# A minibinder against a Mei2-like RNA recognition motif

The target is the C-terminal RNA recognition motif of a Mei2-like protein from flowering plants. Its site is an exposed β-strand edge, flanked by helices and a loop. All structures and binding outcomes here come from computation, and none has been measured.

Target sequence: MFTHLSGFPSLQQMFHATNGRSPMVRVSTSYDATNERIRSRRHDGNSAQSENKKQFELDLDRIAKGEDSRTTLMIKNIPNKYNCKLLLAVIDENHRGTYDFIYLPIDFKNKCNVGYAFINMTDPQHIIPFYKTFNGKKWEKFNSEKVASLAYGRIQGRNALIAHFSEL

Starting binder, 81 residues: MKIIEIWVNNDKVDEVIDKIIELFEPSEDERERLRAALDLEKDGDEREFIFFSGDDYLEFVATREGNGVFINIVDLDEEEE

Folding the sequences together gives this model.
Amino acid sequence: MFTHLSGFPSLQQMFHATNGRSPMVRVSTSYDATNERIRSRRHDGNSAQSENKKQFELDLDRIAKGEDSRTTLMIKNIPNKYNCKLLLAVIDENHRGTYDFIYLPIDFKNKCNVGYAFINMTDPQHIIPFYKTFNGKKWEKFNSEKVASLAYGRIQGRNALIAHFSEL
Amino acid sequence: MKIIEIWVNNDKVDEVIDKIIELFEPSEDERERLRAALDLEKDGDEREFIFFSGDDYLEFVATREGNGVFINIVDLDEEEE
């Protein structure tokens, strides 16, 4: 008998009413096996990690030629005091109407953004002027020394962002 | 608990609301109130109200901004630190 089990309300119901513990045992065993497999695949990949970084780099020539159709960018190095309205105001100075989704994750504990945001452009061609405006440029508010940088997001497309933003 | 700050174009506000309903599981009446955010017409128009998610009180705020809507959800217990 684990004394620590008394903290599980539904499992306590199962022990006292239905005798269950099955969810706890099943869950622990499955997760350990899954985690080992995933780590093994990732540990093999120094080359894969280098390729993953290159995969997310913006290449303006490929965008201009229509060779990269991705539309979702990660905006990085955002000063922590920016909120989503302020970020949108900055973007709208020159890029109004070019995007259809913005998500700025907020750190629950600090009540500040986590330093990055996701934006989905309505057309890959809008990335070129967006890149020229922001990439390598200093943010103007809050006396920040941070310099914005852009990369492709791993999750691509407005529908995927809407479905999965809670996981970012 | 995460704070949600999202802007989405008008044609997908309903899908963001559907995801919020999935995440927070509000009551049927509260779901109808969340969907009222789809009726914001004038720039700056705002809807806000408090709803339950489990034992937590949350504040939903939706604001018309351009051709889309800001959607914020905050935990009221956090606002009173």
């Amino acid at each position: 008998m684990f004394t620590h089990l008394s903290g599980f309300p539904s499992l306590q119901q199962m022990f006292h009413a239905t005798n269950g513990r099955s969810p706890m045992v099943r869950v622990s065993t499955s997760y350990d096996a899954t985690n080992e497999r995933i780590r093994s695949r990732r540990h093999d990949g120094n080359s894969a990690q280098s390729e993953n970084k290159k995969q997310f780099e913006l290449d303006l020539d490929r965008i201009a030629k229509g060779e990269d159709s991705r539309t979702t960018l990660m905006i990085k190095n955002i000063p922590n005091k920016y909120n989503c309205k302020l970020l949108l105001a900055v973007i709208d100075e020159n890029h109004r109407g070019t995007y259809d989704f913005i998500y700025l994750p907020i750190d629950f504990k600090n009540k500040c953004n986590v330093g990055y945001a996701f934006i989905n452009m309505t057309d890959p061609q809008h990335i070129i002027p967006f890149y020229k405006t922001f990439n390598g440029k200093k943010w103007e508010k809050f006396n920040s020394e941070k310099v914005a940088s852009l990369a492709y997001g791993r999750i691509q497309g407005r529908n995927a962002l809407i479905a999965h933003f809670s996981e970012l | 608990m995460k704070i949600i700050e999202i802007w989405v174009n008008n044609d997908k506000v309903d899908e963001v609301i559907d995801k919020i309903i999935e995440l927070f599981e509000p009551s049927e009446d509260e779901r109808e109130r969340l969907r009222a955010a789809l009726d914001l017409e004038k720039d700056g128009d705002e809807r806000e109200f408090i709803f339950f998610s489990g034992d937590d009180y949350l504040e939903f705020v939706a604001t018309r901004e351009g051709n889309g809507v800001f959607i914020n959800i905050v935990d009221l217990d956090e606002e009173e630190e």

Binder strand 1 pairs with the target strand running from Asp100 to Leu104. Binder helix 1 lies against target Ile162 to Ser166, and the binder's N-terminus reaches target Ile106 and Phe108. Each variant is built on, and compared with, the best design so far.

## The termini and the paired strand

M1R+E81I is computed to be favorable, and both substitutions are carried forward. Binder Arg1 lies against target Phe108 as methionine did, while position 81 has no lasting target contact either way. Arginine can form a cation–π interaction with an aromatic ring, but this variant cannot separate the two substitutions.

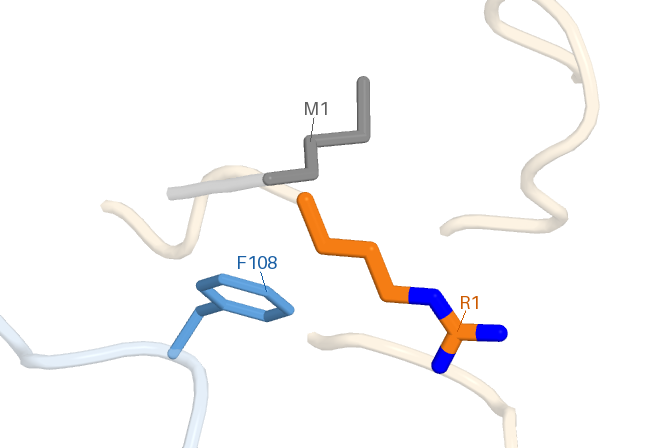
M1R beside target Phe108, with the old side chain in gray, the new one in orange and target residues in blue. These views use one predicted model apiece and draw its polar contacts as dashes; the text goes by what most predictions agree on, which may be fewer bonds.

E5T+I6L+N9M+K19V is computed to be about neutral and is not kept. Binder Thr5 and Met9 preserve the backbone pairing, but Thr5 loses the hydrogen bond to target Cys84 and the contact with Ile106. Binder Leu6 loses target Phe165, and Val19 trades target Ala163 and Phe165 for Asn159 and Ile162. The pose shifts, and new contacts, including backbone bonding between binder Ile3 and target Ile106, may offset the losses.

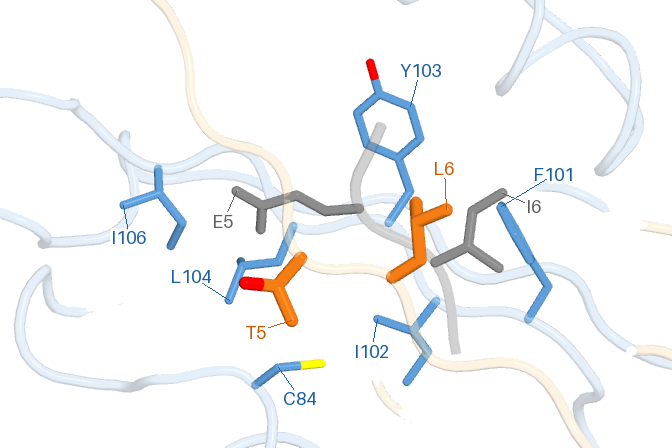
E5T+I6L near target Cys84, Phe101 and Tyr103, with the old binder superposed on the new pose.

For E5R+I6R+D11F+K19R, the computed effect is strongly unfavorable, with no reliable binding pose. Binder Ile6 sat among target Phe101, Tyr103 and Phe165, an aromatic patch probably ill suited to a buried charge. D11F also removes the acid that paired with target Arg158.

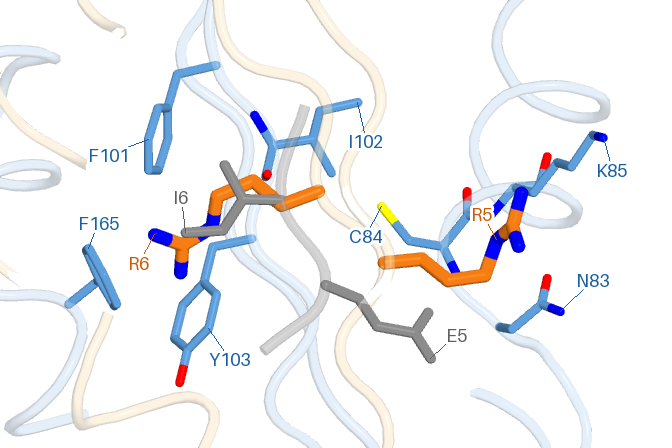
E5R+I6R near target Cys84, Phe101 and Tyr103, with the variant superposed on the earlier pose.

R1F+E5Q+I6L+D11W is computed to be highly unfavorable, and its placement is uncertain. Tryptophan cannot reproduce binder Asp11's salt bridge to target Arg158, and phenylalanine removes the charge beside target Phe108. Either might contribute.

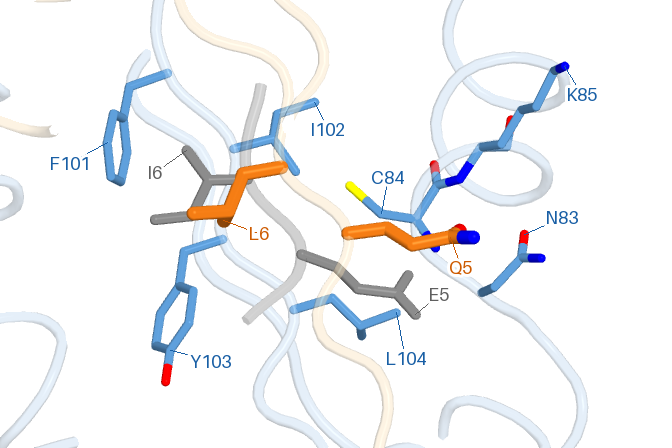
E5Q+I6L near target Cys84, Tyr103 and Leu104, with the variant superposed on the earlier pose.

## Strand 4, helix 1 and the Arg158 region

D75Q+D77I makes essentially no computed difference and is set aside. Binder Asp75, on strand 4, only grazed target Lys111, and neither new side chain holds a target contact.

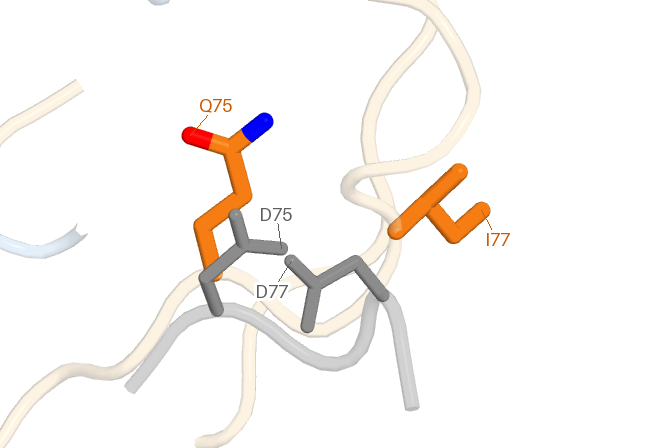
D75Q+D77I, with the old binder superposed on the new pose and no target residue near enough to draw.

N9P+V16K+K19L+L23Q is computed to be very unfavorable and yields no dependable pose. Proline lacks an amide hydrogen, so it could disrupt binder position 9's pairing with target Asp100. Binder Val16 and Leu23 become polar where they covered target Ile162 and Phe165, and Leu19 cannot make lysine's side-chain hydrogen bond to target Ala163.

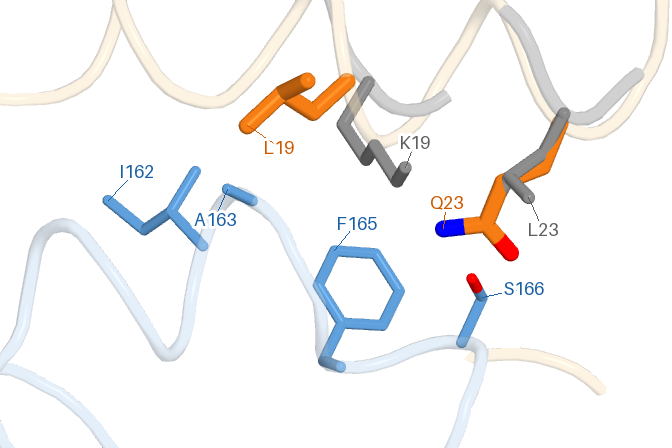
K19L+L23Q near target Ile162, Ala163 and Phe165, with the variant superposed on the earlier pose.

With E5N+D11I, the computed outcome is again strongly unfavorable and the pose unresolved. Asparagine is shorter than binder Glu5 and may not reach the backbone of target Cys84, while isoleucine cannot form a salt bridge with target Arg158. Threonine was tolerated at position 5 in another combination, so reach alone is a doubtful explanation.

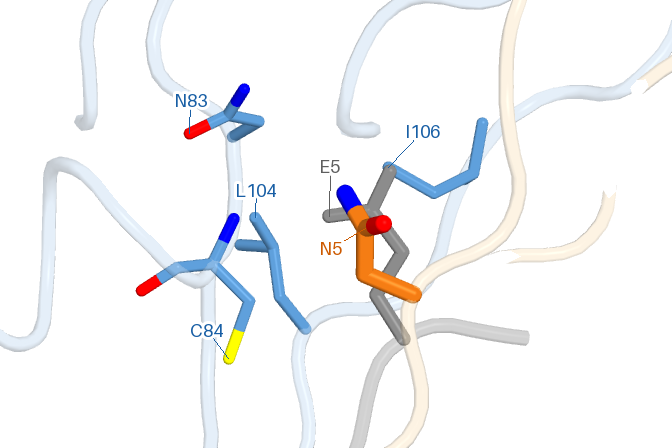
E5N near target Cys84, Leu104 and Ile106, with the variant superposed on the earlier pose.

D75V is computed to be strongly favorable and joins the best design so far. Binder Val75 has no persistent target contact, but the pose shifts. Binder Arg1 and Ile3 gain backbone hydrogen bonds with target Phe108 and Ile106, and binder Lys2 bonds to the backbone of target Leu168. Binder Asp11 loses its salt bridge with target Arg158. Valine suits β-strands and may help by stabilizing strand 4. Simply removing the charge seems insufficient, since glutamine here, alongside D77I, brought no gain.

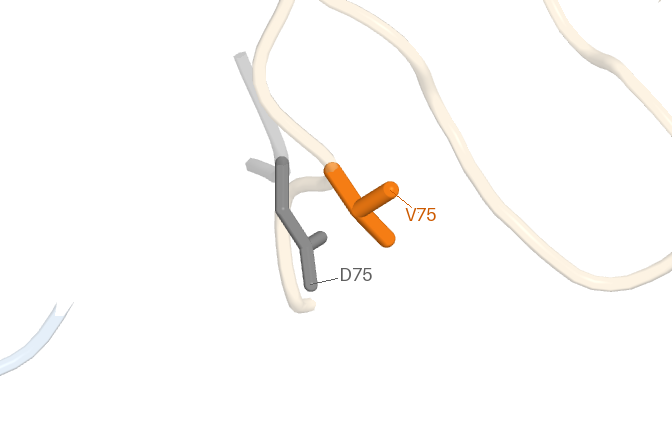
D75V, with the old binder superposed on the new pose and no target residue near enough to draw.

## Around the target's aromatic residues

W7Y+L23R is computed to be unfavorable by a wide margin. Binder Tyr7 keeps tryptophan's backbone pairing and its contacts with target Leu88 and Tyr99, but loses Asp100. Binder Arg23 exchanges leucine's nonpolar contact with target Ile162 for a hydrogen bond to the Ser166 backbone. The pose shifts and the newly gained N-terminal hydrogen bonds disappear, which may explain the loss.

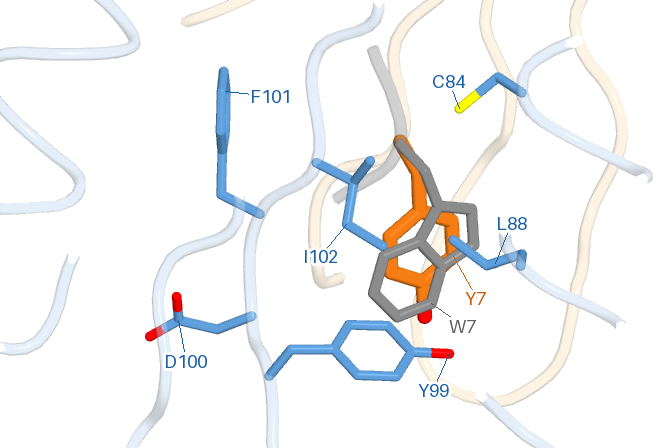
W7Y among target Leu88, Tyr99, Asp100 and Ile102.

The reversion R1M has a large unfavorable computed effect. Binder Met1 keeps both the backbone bond and the contact with target Phe108. Elsewhere, binder Val74 loses that ring, while Leu23 gains target Phe165 and Ser166. These changes hardly explain so large an effect, but the lone substitution shows that the predictions prefer arginine here, possibly for its charge against the ring.

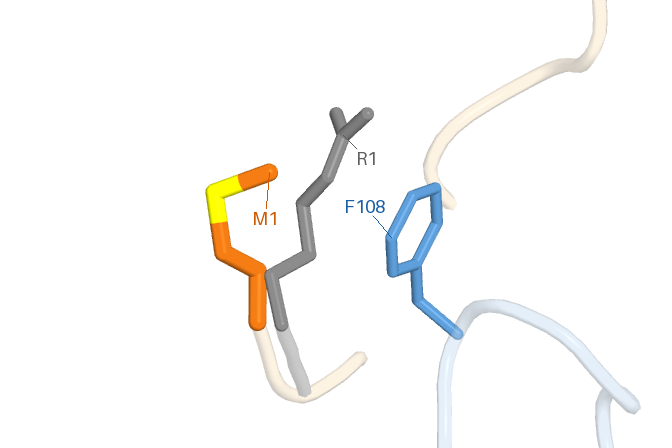
R1M beside target Phe108.

K2Q+I4L+V16M+K19R is computed to be highly unfavorable. Binder Gln2 loses lysine's hold on target Leu168 and only brushes other residues, while Leu4 retains target Tyr103 and Phe165. Binder Met16 trades target Phe101 for Phe165, and Arg19 trades target Asn159 for Ala163. The pose shifts, perhaps to accommodate the larger side chains on helix 1.

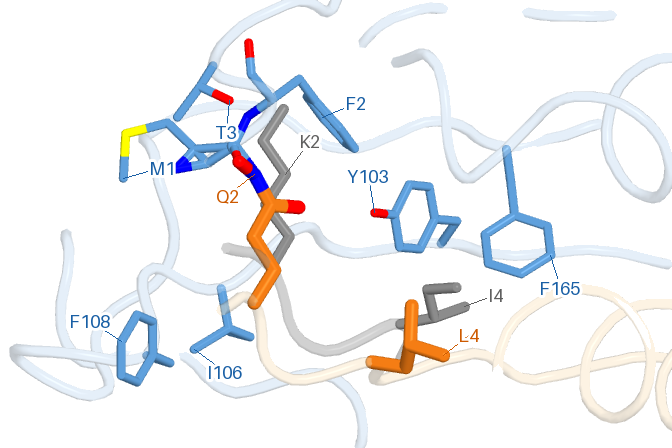
K2Q+I4L near target Tyr103, Ile106, Phe108 and Phe165.

On its own, I4W is computed to be unfavorable. Binder Trp4 keeps target Tyr103 and Phe165 and adds Ser166. However, binder Val16 loses target Phe101, and Asp11 replaces Glu15 as the binder's salt-bridge partner for target Arg158. The bulky ring may disturb how helix 1 sits.

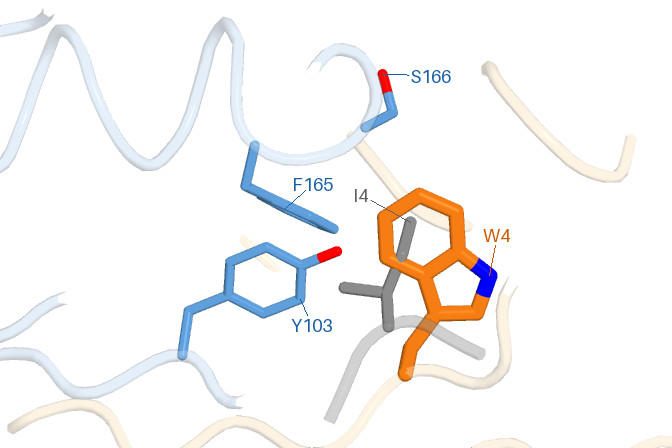
I4W against target Tyr103, Phe165 and Ser166.

## The strand edge and its flanks

The computed result for R1F+N9H+K19H+F70Q is very unfavorable. Binder His9 preserves the pairing with target Asp100, and His19 adds a hydrogen bond to target Asn159. Binder Phe1 touches target Phe108 and Lys111 but loses the backbone bond. Binder Gln70 keeps only target Cys84, giving up phenylalanine's coverage of Lys85 and Leu88. The losses at positions 1 and 70 plausibly outweigh the gains.

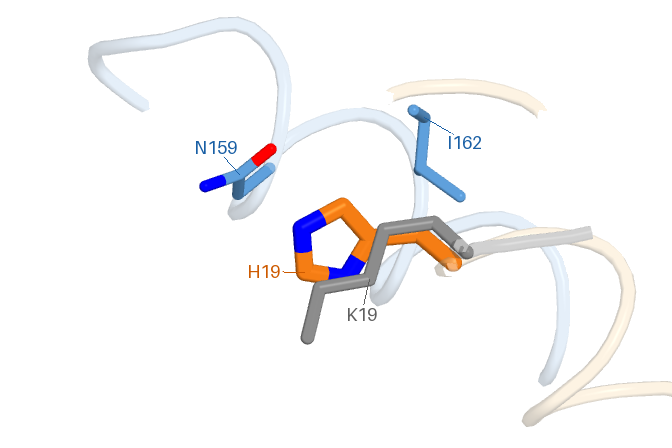
K19H beside target Asn159 and Ile162.

E5K+N9D+L23R+F70Y is computed to be strongly unfavorable, with no trustworthy pose. Binder Asp9 would put an acid beside target Asp100, and Lys5 would reverse the charge near target Cys84. Binder positions 23 and 70 also become more polar where they met target Ile162 and Leu88. No single cause can be identified.

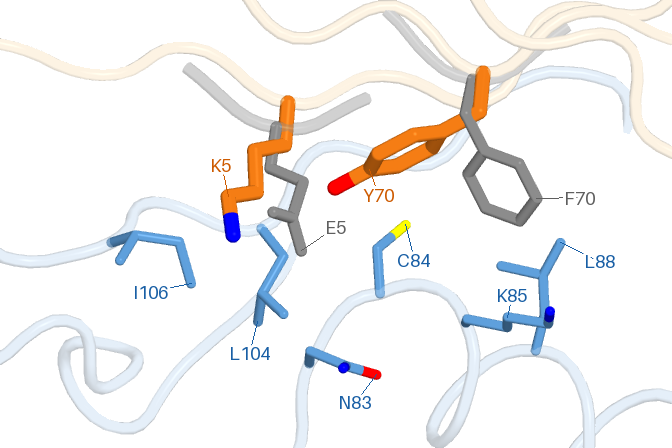
E5K+F70Y near target Cys84, Lys85 and Leu88, with the variant superposed on the earlier pose.

E5N+V8A+N9Y+V74A also proves highly unfavorable in the computation, which cannot place it reliably. The alanines shrink binder side chains that touched target Phe101 and Phe108, while the other substitutions alter residues paired with target Leu104 and Asp100. Reduced nonpolar contact and a less stable sheet are possible causes.

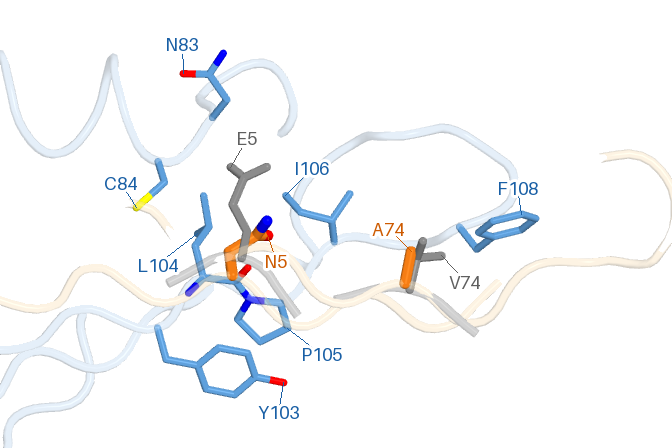
E5N+V74A near target Cys84, Leu104 and Phe108, with the variant superposed on the earlier pose.

I3T+I4L+V8M+I20E is computed to be very unfavorable and leaves the pose undetermined. Binder Thr3 offers less nonpolar surface to target Ile106 and Phe108, and Leu4 and Met8 replace strand-favoring, β-branched residues. Binder Ile20 made only marginal contact with target Ile162, so a charge there may instead harm the binder's own core.

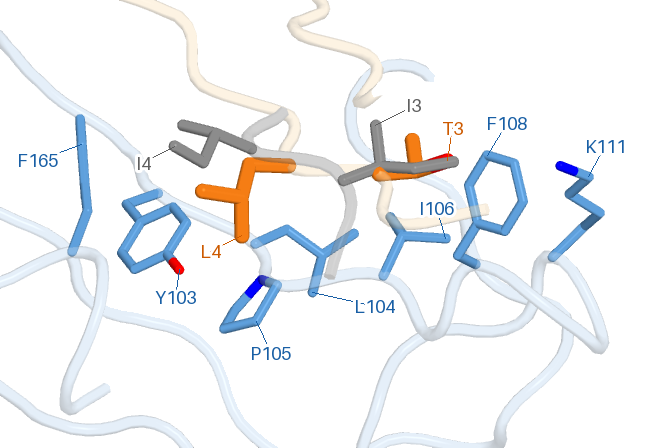
I3T+I4L near target Tyr103, Ile106 and Phe108, with the variant superposed on the earlier pose.

I3Q+E5Q+K12Y+F52R is computed to be favorable, and the whole set is kept. Binder Tyr12 hydrogen-bonds to target Arg158, where lysine had brought a like charge close. That is an appealing explanation, though it is not isolated. Binder Gln5 preserves glutamate's contacts, and Gln3 still touches target Ile106 and Phe108 but loses its backbone bond. Position 52 has no stable target contact before or after. Binder Lys19 also regains its hydrogen bond to target Ala163.

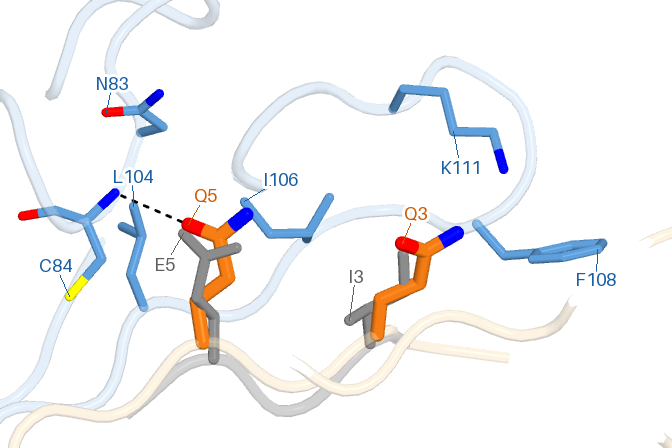
E5Q+I3Q near target Cys84, Leu104, Ile106 and Phe108.

## The resulting complex

The best design overall carries M1R+I3Q+E5Q+K12Y+F52R+D75V+E81I. It is computed to be far more favorable than the starting binder, with a confidently modelled interface.

Final sequence: RKQIQIWVNNDYVDEVIDKIIELFEPSEDERERLRAALDLEKDGDEREFIFRSGDDYLEFVATREGNGVFINIVVLDEEEI

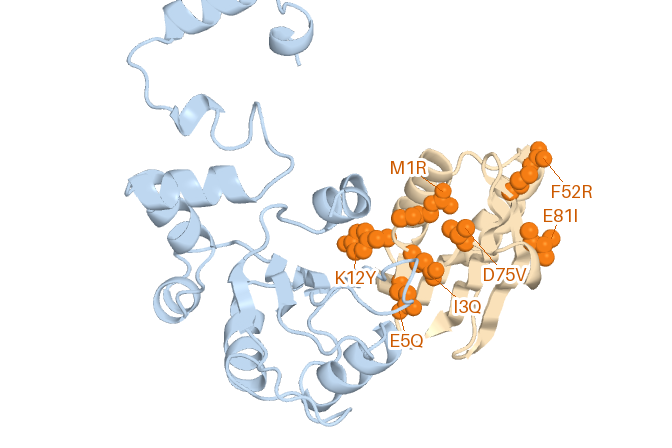
The whole final complex, with the target in pale blue, the binder in pale orange and side chains that differ from the start as orange spheres.

## What the target wants from a binder

The predictions favor a binder strand whose positions 5, 7 and 9 pair with the backbone of target Leu104, Ile102 and Asp100. Glutamate or glutamine at position 5 also reaches the Cys84 backbone. Compact nonpolar side chains at binder positions 4, 6 and 8 cover the target's aromatic patch around Phe101, Tyr103 and Phe165, while binder Trp7 and Phe70 cover the flank around target Cys84 and Leu88.

Along helix 1, the favored designs keep binder Val16 and Leu23 nonpolar against target Ile162 and Phe165, with lysine at position 19. They place arginine at position 1 beside target Phe108 and valine at position 75, just outside the interface. Tyrosine at position 12 appears to suit target Arg158, though it was tested only in combination.

The clearest things to avoid are tryptophan at binder position 4 and methionine at position 1. With less certainty, since they came in combinations, the predictions also disfavor proline in the paired strand, charges at positions 6, 16, 20 and 23, and hydrophobic replacements for binder Asp11.